Reading a nanobody interface through its variants

The target is a bacterial polymerase beta nucleotidyltransferase domain-containing protein.

Target sequence: MSGASWGLSDTVLARVRAILAQEPRVEKAILFGSRAKGTHRAGSDIDVALVGAGLDVDALARLHRRFEESSIPYQVDLCWLAAVDHAALREHIERVGQVLYERTNPAEPSGQESGPCAA

Starting nanobody, numbered sequentially along its chain: EVQLLESGGGEVQPGGSLRLSCAASGFTSGFFIDSWYRQAPGKQREWVSVIMRRGSTYYAESVKGRFTISRDNAKNTLYLQMSSLRAEDTAVYYCAKYELSLDGDEKYWGQGTLVTVKP

Every structure and binding outcome here is a computed prediction, with no experiment behind it.

Problem: The binder's M52 rests against the target's L60, while its S101 and G104 only graze target R65. Do M52W, S101G and G104K make a better or a worse predicted binder?

Solution: A worse one, so the starting nanobody remains the working design. The variant has no reliable pose. Tryptophan may be too bulky beside L60, but the other mutations could also contribute.

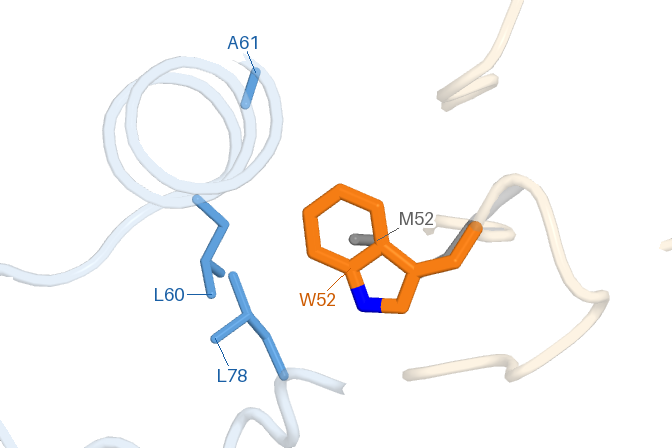
M52W near target L60, A61 and L78, with the old side chain gray, the new one orange and target residues blue. Throughout, dashed lines are the polar contacts of just the one model drawn; the text follows the consensus of the predictions, so the two can differ.

Problem: Binder R54 forms salt bridges with target D45 and D77, as K107 does with target D58. Binder Y58 lies against target W80, A83 and V84 and hydrogen-bonds to the W80 backbone. After R54T, Y58I and K107Y, does predicted binding go down?

Solution: Yes, steeply, and no dependable complex emerges. Removing positive charges that face acidic residues and losing an aromatic ring are both plausible causes.

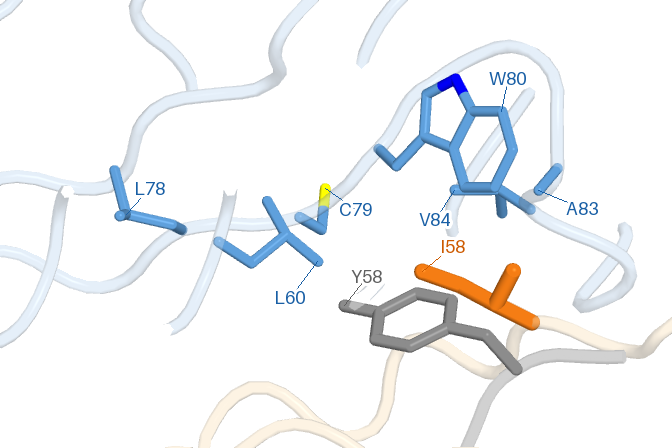
Y58I beside target C79, W80, A83 and V84.

Problem: Y58N replaces the ring that meets target W80, while S101T and G104E alter positions at the fringe of target R65. Is this variant likely to be stickier?

Solution: No, it is predicted to be much less sticky, and its placement is uncertain. Small, polar asparagine probably covers the nonpolar patch poorly, though its effect is not isolated.

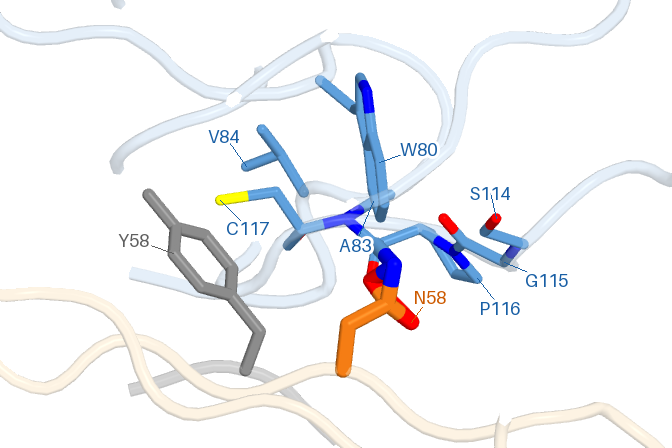
Y58N with target W80, A83, V84 and the stretch from S114 to C117.

Problem: Y58L alone changes the binder side chain lying against target W80, A83 and V84. True or false: the variant is predicted to bind less well than the working design.

Solution: True, by a wide margin, and it finds no convincing pose. Leucine is hydrophobic, so greasiness alone seems insufficient. The patch may need the broad, flat face of a ring.

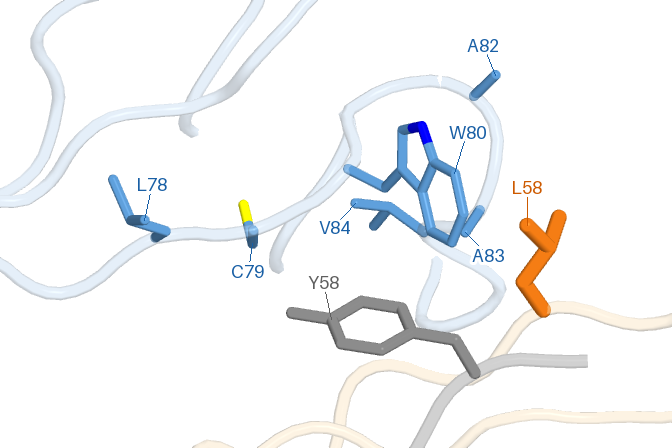
Y58L among target C79, W80, A83 and V84.

Problem: Y98, in the binder's CDR3 loop, touches target V57, D58 and A61 and hydrogen-bonds to D58. Does Y98E give a better or a worse predicted binder?

Solution: A far worse one, with no trustworthy pose. Glutamate gives up the ring and would bring a negative charge close to D58, so lost packing and repulsion are both likely.

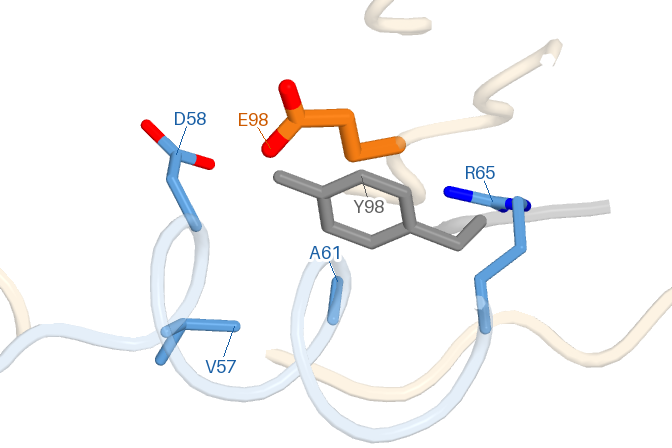
Y98E laid onto the working design's pose, near target V57, D58, A61 and R65.

Problem: V50, in the binder's CDR2, nestles against target V57 and W80. Does predicted binding fall after V50Y?

Solution: Yes, it falls sharply, and the binder cannot be placed with confidence. Valine is compact, and the space it fills probably has too little room for tyrosine.

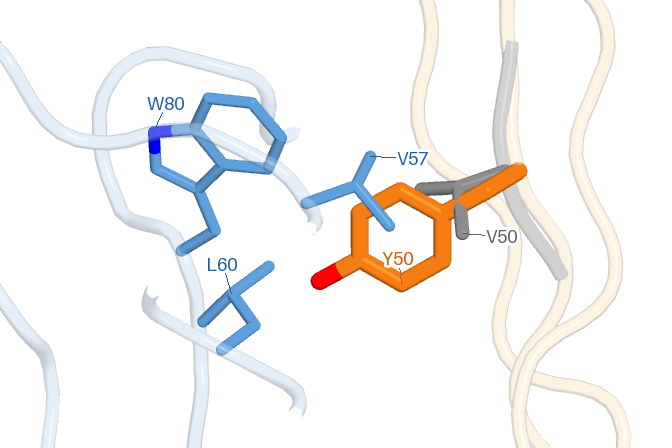
V50Y overlaid on the working design's pose, with target V57, L60 and W80.

Problem: Binder R54 pairs with target D45 and D77, while binder E99 and D105 just brush target R65. Are R54H, E99D and D105W likely to make the binder stickier?

Solution: No, it is expected to be far less sticky, and its pose is unresolved. Histidine is shorter than arginine and mostly uncharged, which could break the salt bridges. The CDR3 mutations may add to the loss.

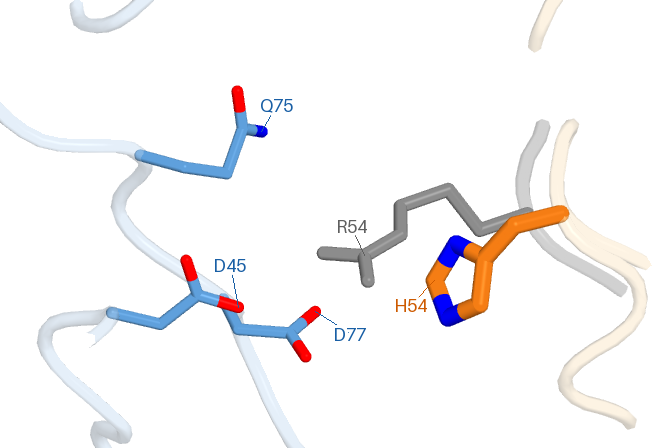
R54H laid onto the working design's pose, facing target D45, Q75 and D77.

Problem: Binder R53 makes a salt bridge with target E68, its neighbour R54 reaches target D45 and D77, and G104 skims target R65. True or false: with R53Y, R54M and G104D, predicted binding falls short of the working design's.

Solution: True, far short, with no settled pose. The variant sheds arginines and gains an acid, which probably spoils its charge match with this acidic part of the target.

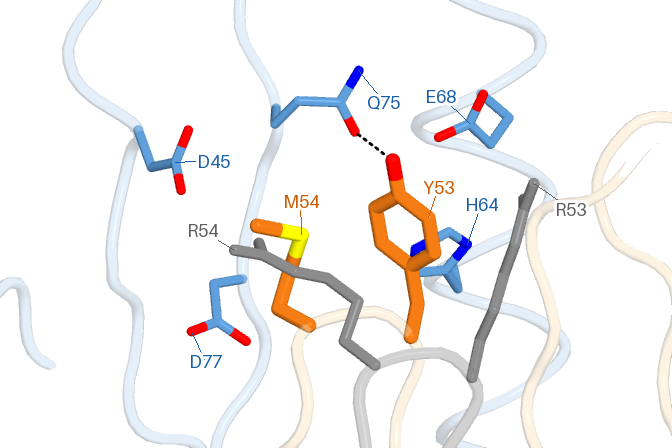
R53Y and R54M near target D45, H64, E68, Q75 and D77.

Problem: F32, in the binder's CDR1, leans on the target helix at A61, H64 and R65. Binder M52 meets target L60, and R54 meets target D45 and D77. Is the binder predicted to be better or worse with F32H, M52Y and R54N?

Solution: Much worse, and no reliable contacts can be read. Losing the charge of R54 is again a suspect, but so are a more polar ring at 32 and extra bulk at 52.

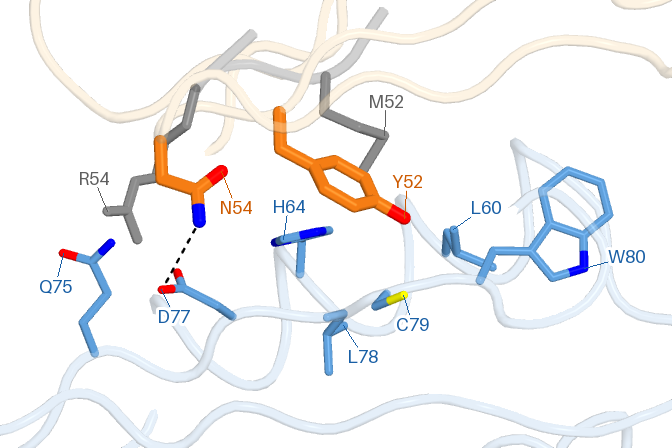
M52Y and R54N with target L60, H64, Q75, D77 and W80.

Problem: The binder's K107 forms a salt bridge with the target's D58. Does K107D send predicted binding down?

Solution: Yes, a long way, leaving no credible pose. Reversing the charge probably turns attraction to D58 into repulsion. Like Y98E, it suggests that acids are unwelcome near this aspartate.

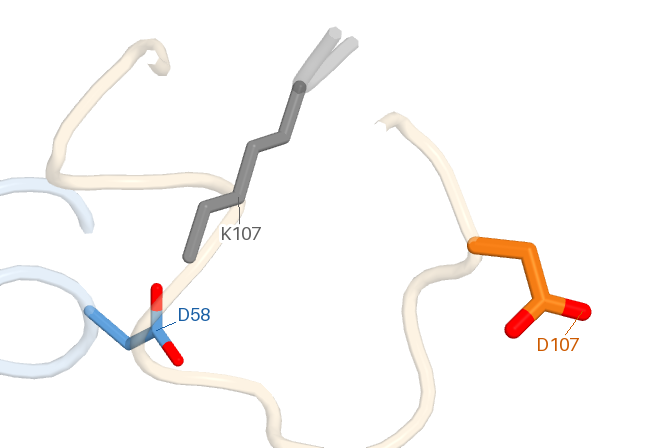
K107D overlaid on the working design's pose, opposite target D58.

Problem: Binder Y58 covers the target's W80 patch, Y59 lightly touches target A83 and D85, and Y98 hydrogen-bonds to target D58. Are Y58I, Y59F and Y98F likely to tighten binding?

Solution: No, predicted binding is much looser, and the pose is in doubt. Given Y58L, losing the ring at 58 could be explanation enough. The value of the hydroxyls at 59 and 98 stays unknown.

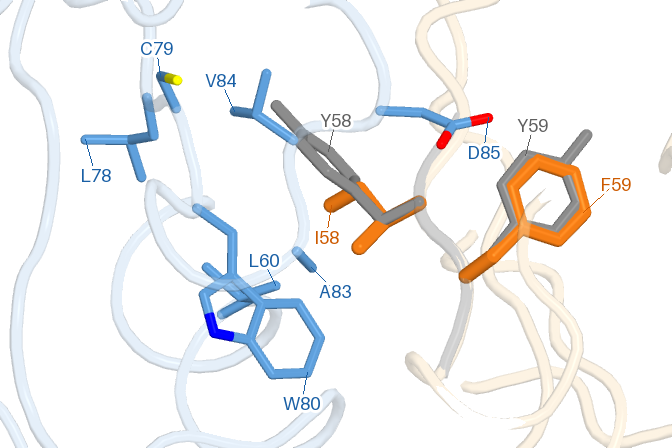
Y58I and Y59F laid onto the working design's pose, near target W80, A83, V84 and D85.

Problem: Y58R puts a long, charged side chain where the binder's tyrosine meets target W80, A83 and V84. True or false: the variant is expected to bind less well than the working design.

Solution: True, much less well, and it has no clear placement. Flexible arginine probably cannot reproduce the ring's packing, and burying its charge on a nonpolar surface would be costly.

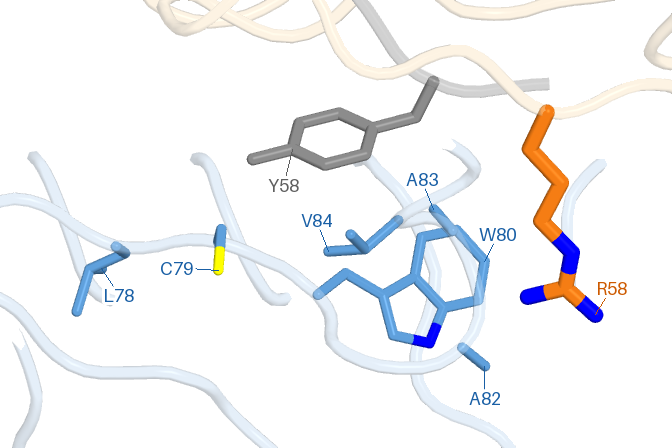
Y58R beside target C79, W80, A83 and V84.

Problem: Binder F32 sits against target A61, H64 and R65. Does adding a hydroxyl through F32Y make a better or a worse predicted binder?

Solution: A better one, and this variant becomes the working design. Y32 still touches A61 and H64, no longer packs against R65, and gains a hydrogen bond to the backbone of A61. The benefit probably comes from adding a polar anchor while keeping the ring on the helix.

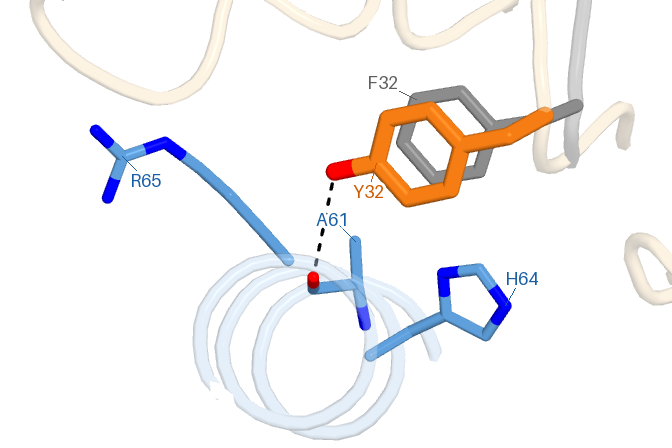
F32Y against target A61, H64 and R65.

Problem: Binder Y32 now hydrogen-bonds to the backbone of target A61. Y58 does so with target W80 while contacting C79, A83 and V84, and binder L102 hardly reaches target R65. After Y32F, Y58F and L102E, does predicted binding go down?

Solution: No, it goes up, and all three mutations enter the working design, undoing F32Y. F32 and F58 keep their packing but lose their hydrogen bonds, and E102 stays at the margin of R65. Elsewhere, binder W47 gains contact with target A83, while binder Y59 forms a backbone-to-backbone hydrogen bond with A83 and rests on target D85. Dropping the hydroxyl at 58 may let this stretch settle closer, though no variant separates the three mutations.

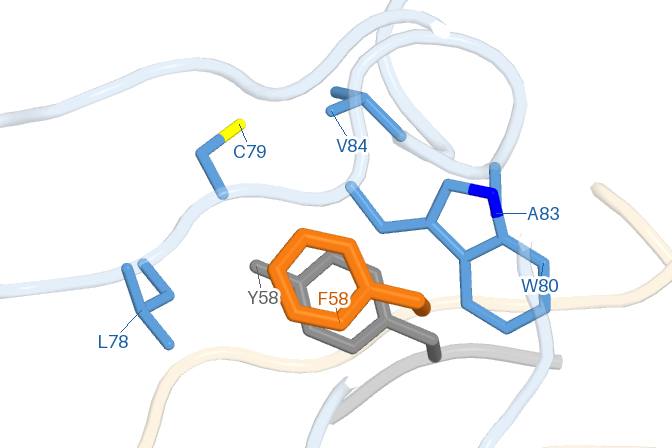
Y58F among target L78, C79, W80, A83 and V84.

Problem: Binder R53 touches target H64 and pairs with E68, F58 covers the target's W80 patch, and the backbone of S101 hydrogen-bonds to target R65. Are R53G, F58L and S101D likely to make the binder stickier?

Solution: No, it is predicted to be far less sticky, with no dependable pose. Leucine at 58 has already fared badly alone, and losing the R53 salt bridge may compound the damage.

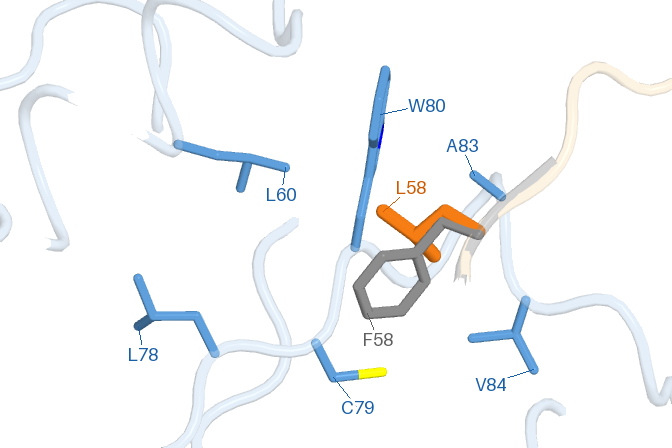
F58L overlaid on the working design's pose, near target C79, W80, A83 and V84.

Problem: E106, in the binder's CDR3, makes no lasting contact with the target. True or false: with E106Y, predicted binding is weaker than in the working design.

Solution: True, far weaker. Y106 has no consistent target contact either, but the backbone hydrogen bond from binder S101 to target R65 disappears. The loop may change shape, although the contacts do not explain so large a drop.

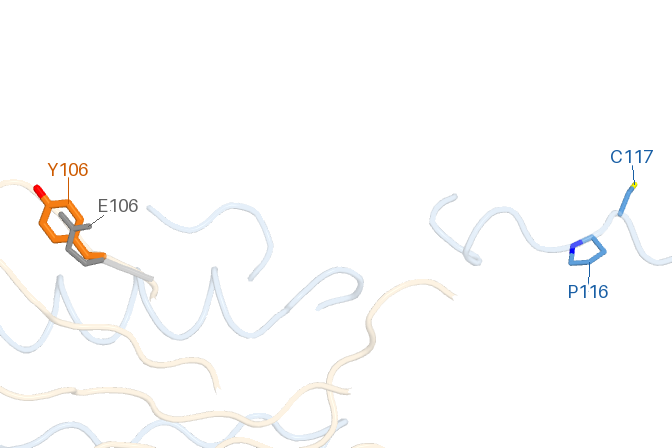
E106Y shown with target P116 and C117.

Problem: Binder F32 contacts target A61 and H64, I33 contacts target L60 and A61, and Y98 spans target V57, D58 and A61. Do F32W, I33V and Y98I yield a better or a worse predicted binder?

Solution: A worse one. W32 loses steady contact, V33 only grazes V57 and A61, and I98 holds on to A61 alone. Binder F58 and L100 pick up target L60 and A61, respectively, but binder K64 loses a hydrogen bond to the backbone of target V84, and S101 and D105 give up contacts with target R65. Together, the mutations seem to loosen the fit along the helix.

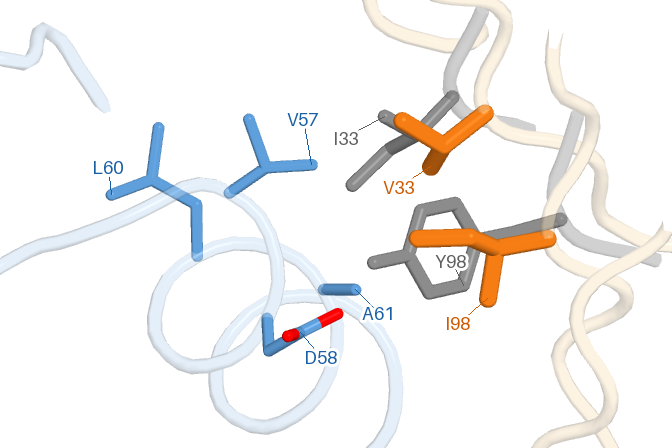
Y98I and I33V beside target V57, D58, L60 and A61.

Problem: Binder Y98 lies across target V57, D58 and A61, with a hydrogen bond to D58. Does predicted binding drop after Y98M?

Solution: Yes, heavily, and no reliable pose remains. Methionine lacks both ring and hydroxyl, and either could matter. Isoleucine lacks them too, and the contacts do not reveal why the variant carrying Y98I suffers less.

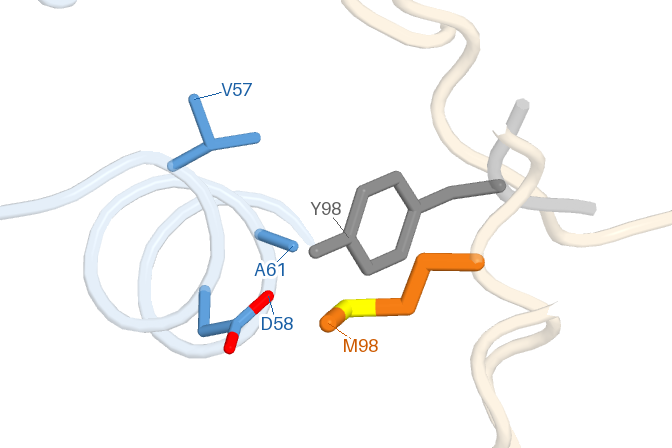
Y98M near target V57, D58 and A61.

Problem: Binder M52 touches target L60, R54 pairs with target D45 and D77 while resting on Q75, and F58 covers the target's W80 patch. Are M52D, R54G and F58D likely to strengthen binding?

Solution: No, predicted binding is far weaker, with no convincing complex. Aspartates are probably poor partners for these nonpolar surfaces, and glycine cannot replace the salt bridges, though the share of each is unknown.

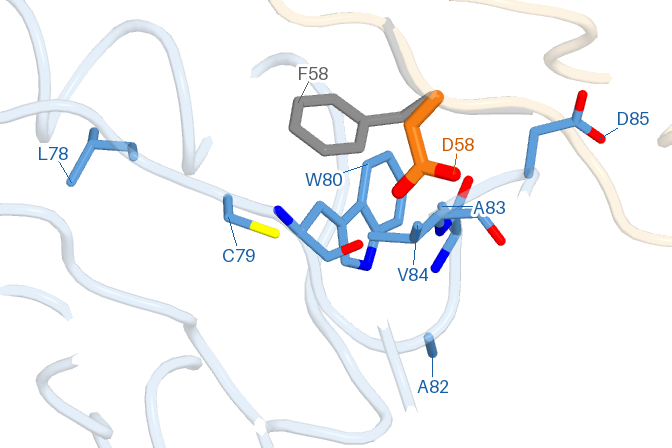
F58D laid onto the working design's pose, with target C79, W80, A83, V84 and D85.

The best design in the series differs from the start by Y58F and L102E. It is predicted to bind far better than the starting nanobody, and its interface is modelled with confidence.

Its sequence: EVQLLESGGGEVQPGGSLRLSCAASGFTSGFFIDSWYRQAPGKQREWVSVIMRRGSTFYAESVKGRFTISRDNAKNTLYLQMSSLRAEDTAVYYCAKYELSEDGDEKYWGQGTLVTVKP

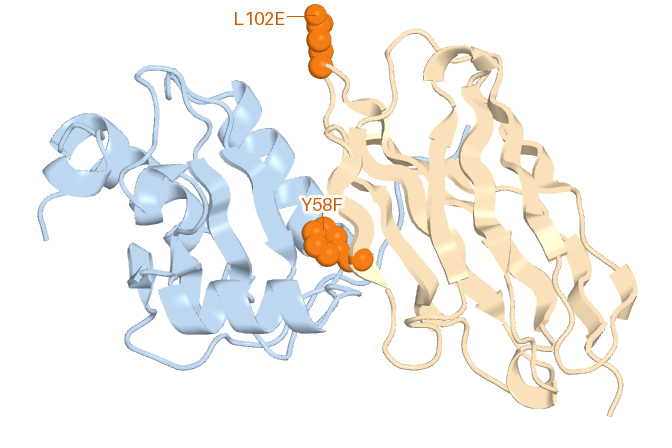
The whole final complex, with the target pale blue, the binder pale orange and the side chains that differ from the start as orange spheres.

The predictions favor an aromatic ring at binder position 58, lying over target C79, W80, A83 and V84. Phenylalanine appears in the best design and tyrosine also fits, while every variant with a nonaromatic residue there ranks far lower. Beside it, the binder's Y59, K64 and G65 hydrogen-bond to the target loop from A82 to D85.

Along the target helix, the predictions favor tyrosine at binder position 98 and a positive charge at 107, both engaging target D58. Phenylalanine or tyrosine suits position 32, against target A61 and H64. The binder's I33, W47, V50 and M52 supply nonpolar packing around target V57 and L60, with a compact side chain preferred at 50. Binder R53 and R54 match target E68, D45 and D77 and look worth keeping, although they are only ever changed alongside other residues. In CDR3, L100, S101 and D105 hold target R65, the last through a salt bridge.

The changes to avoid, on these predictions, are losing the ring at 58 or 98, placing acids near target D58, adding bulk at 50 and probably 52, and stripping the CDR2 arginines. Binder E106 also deserves care, since replacing it with tyrosine is predicted to be very costly even though it has no steady contact with the target.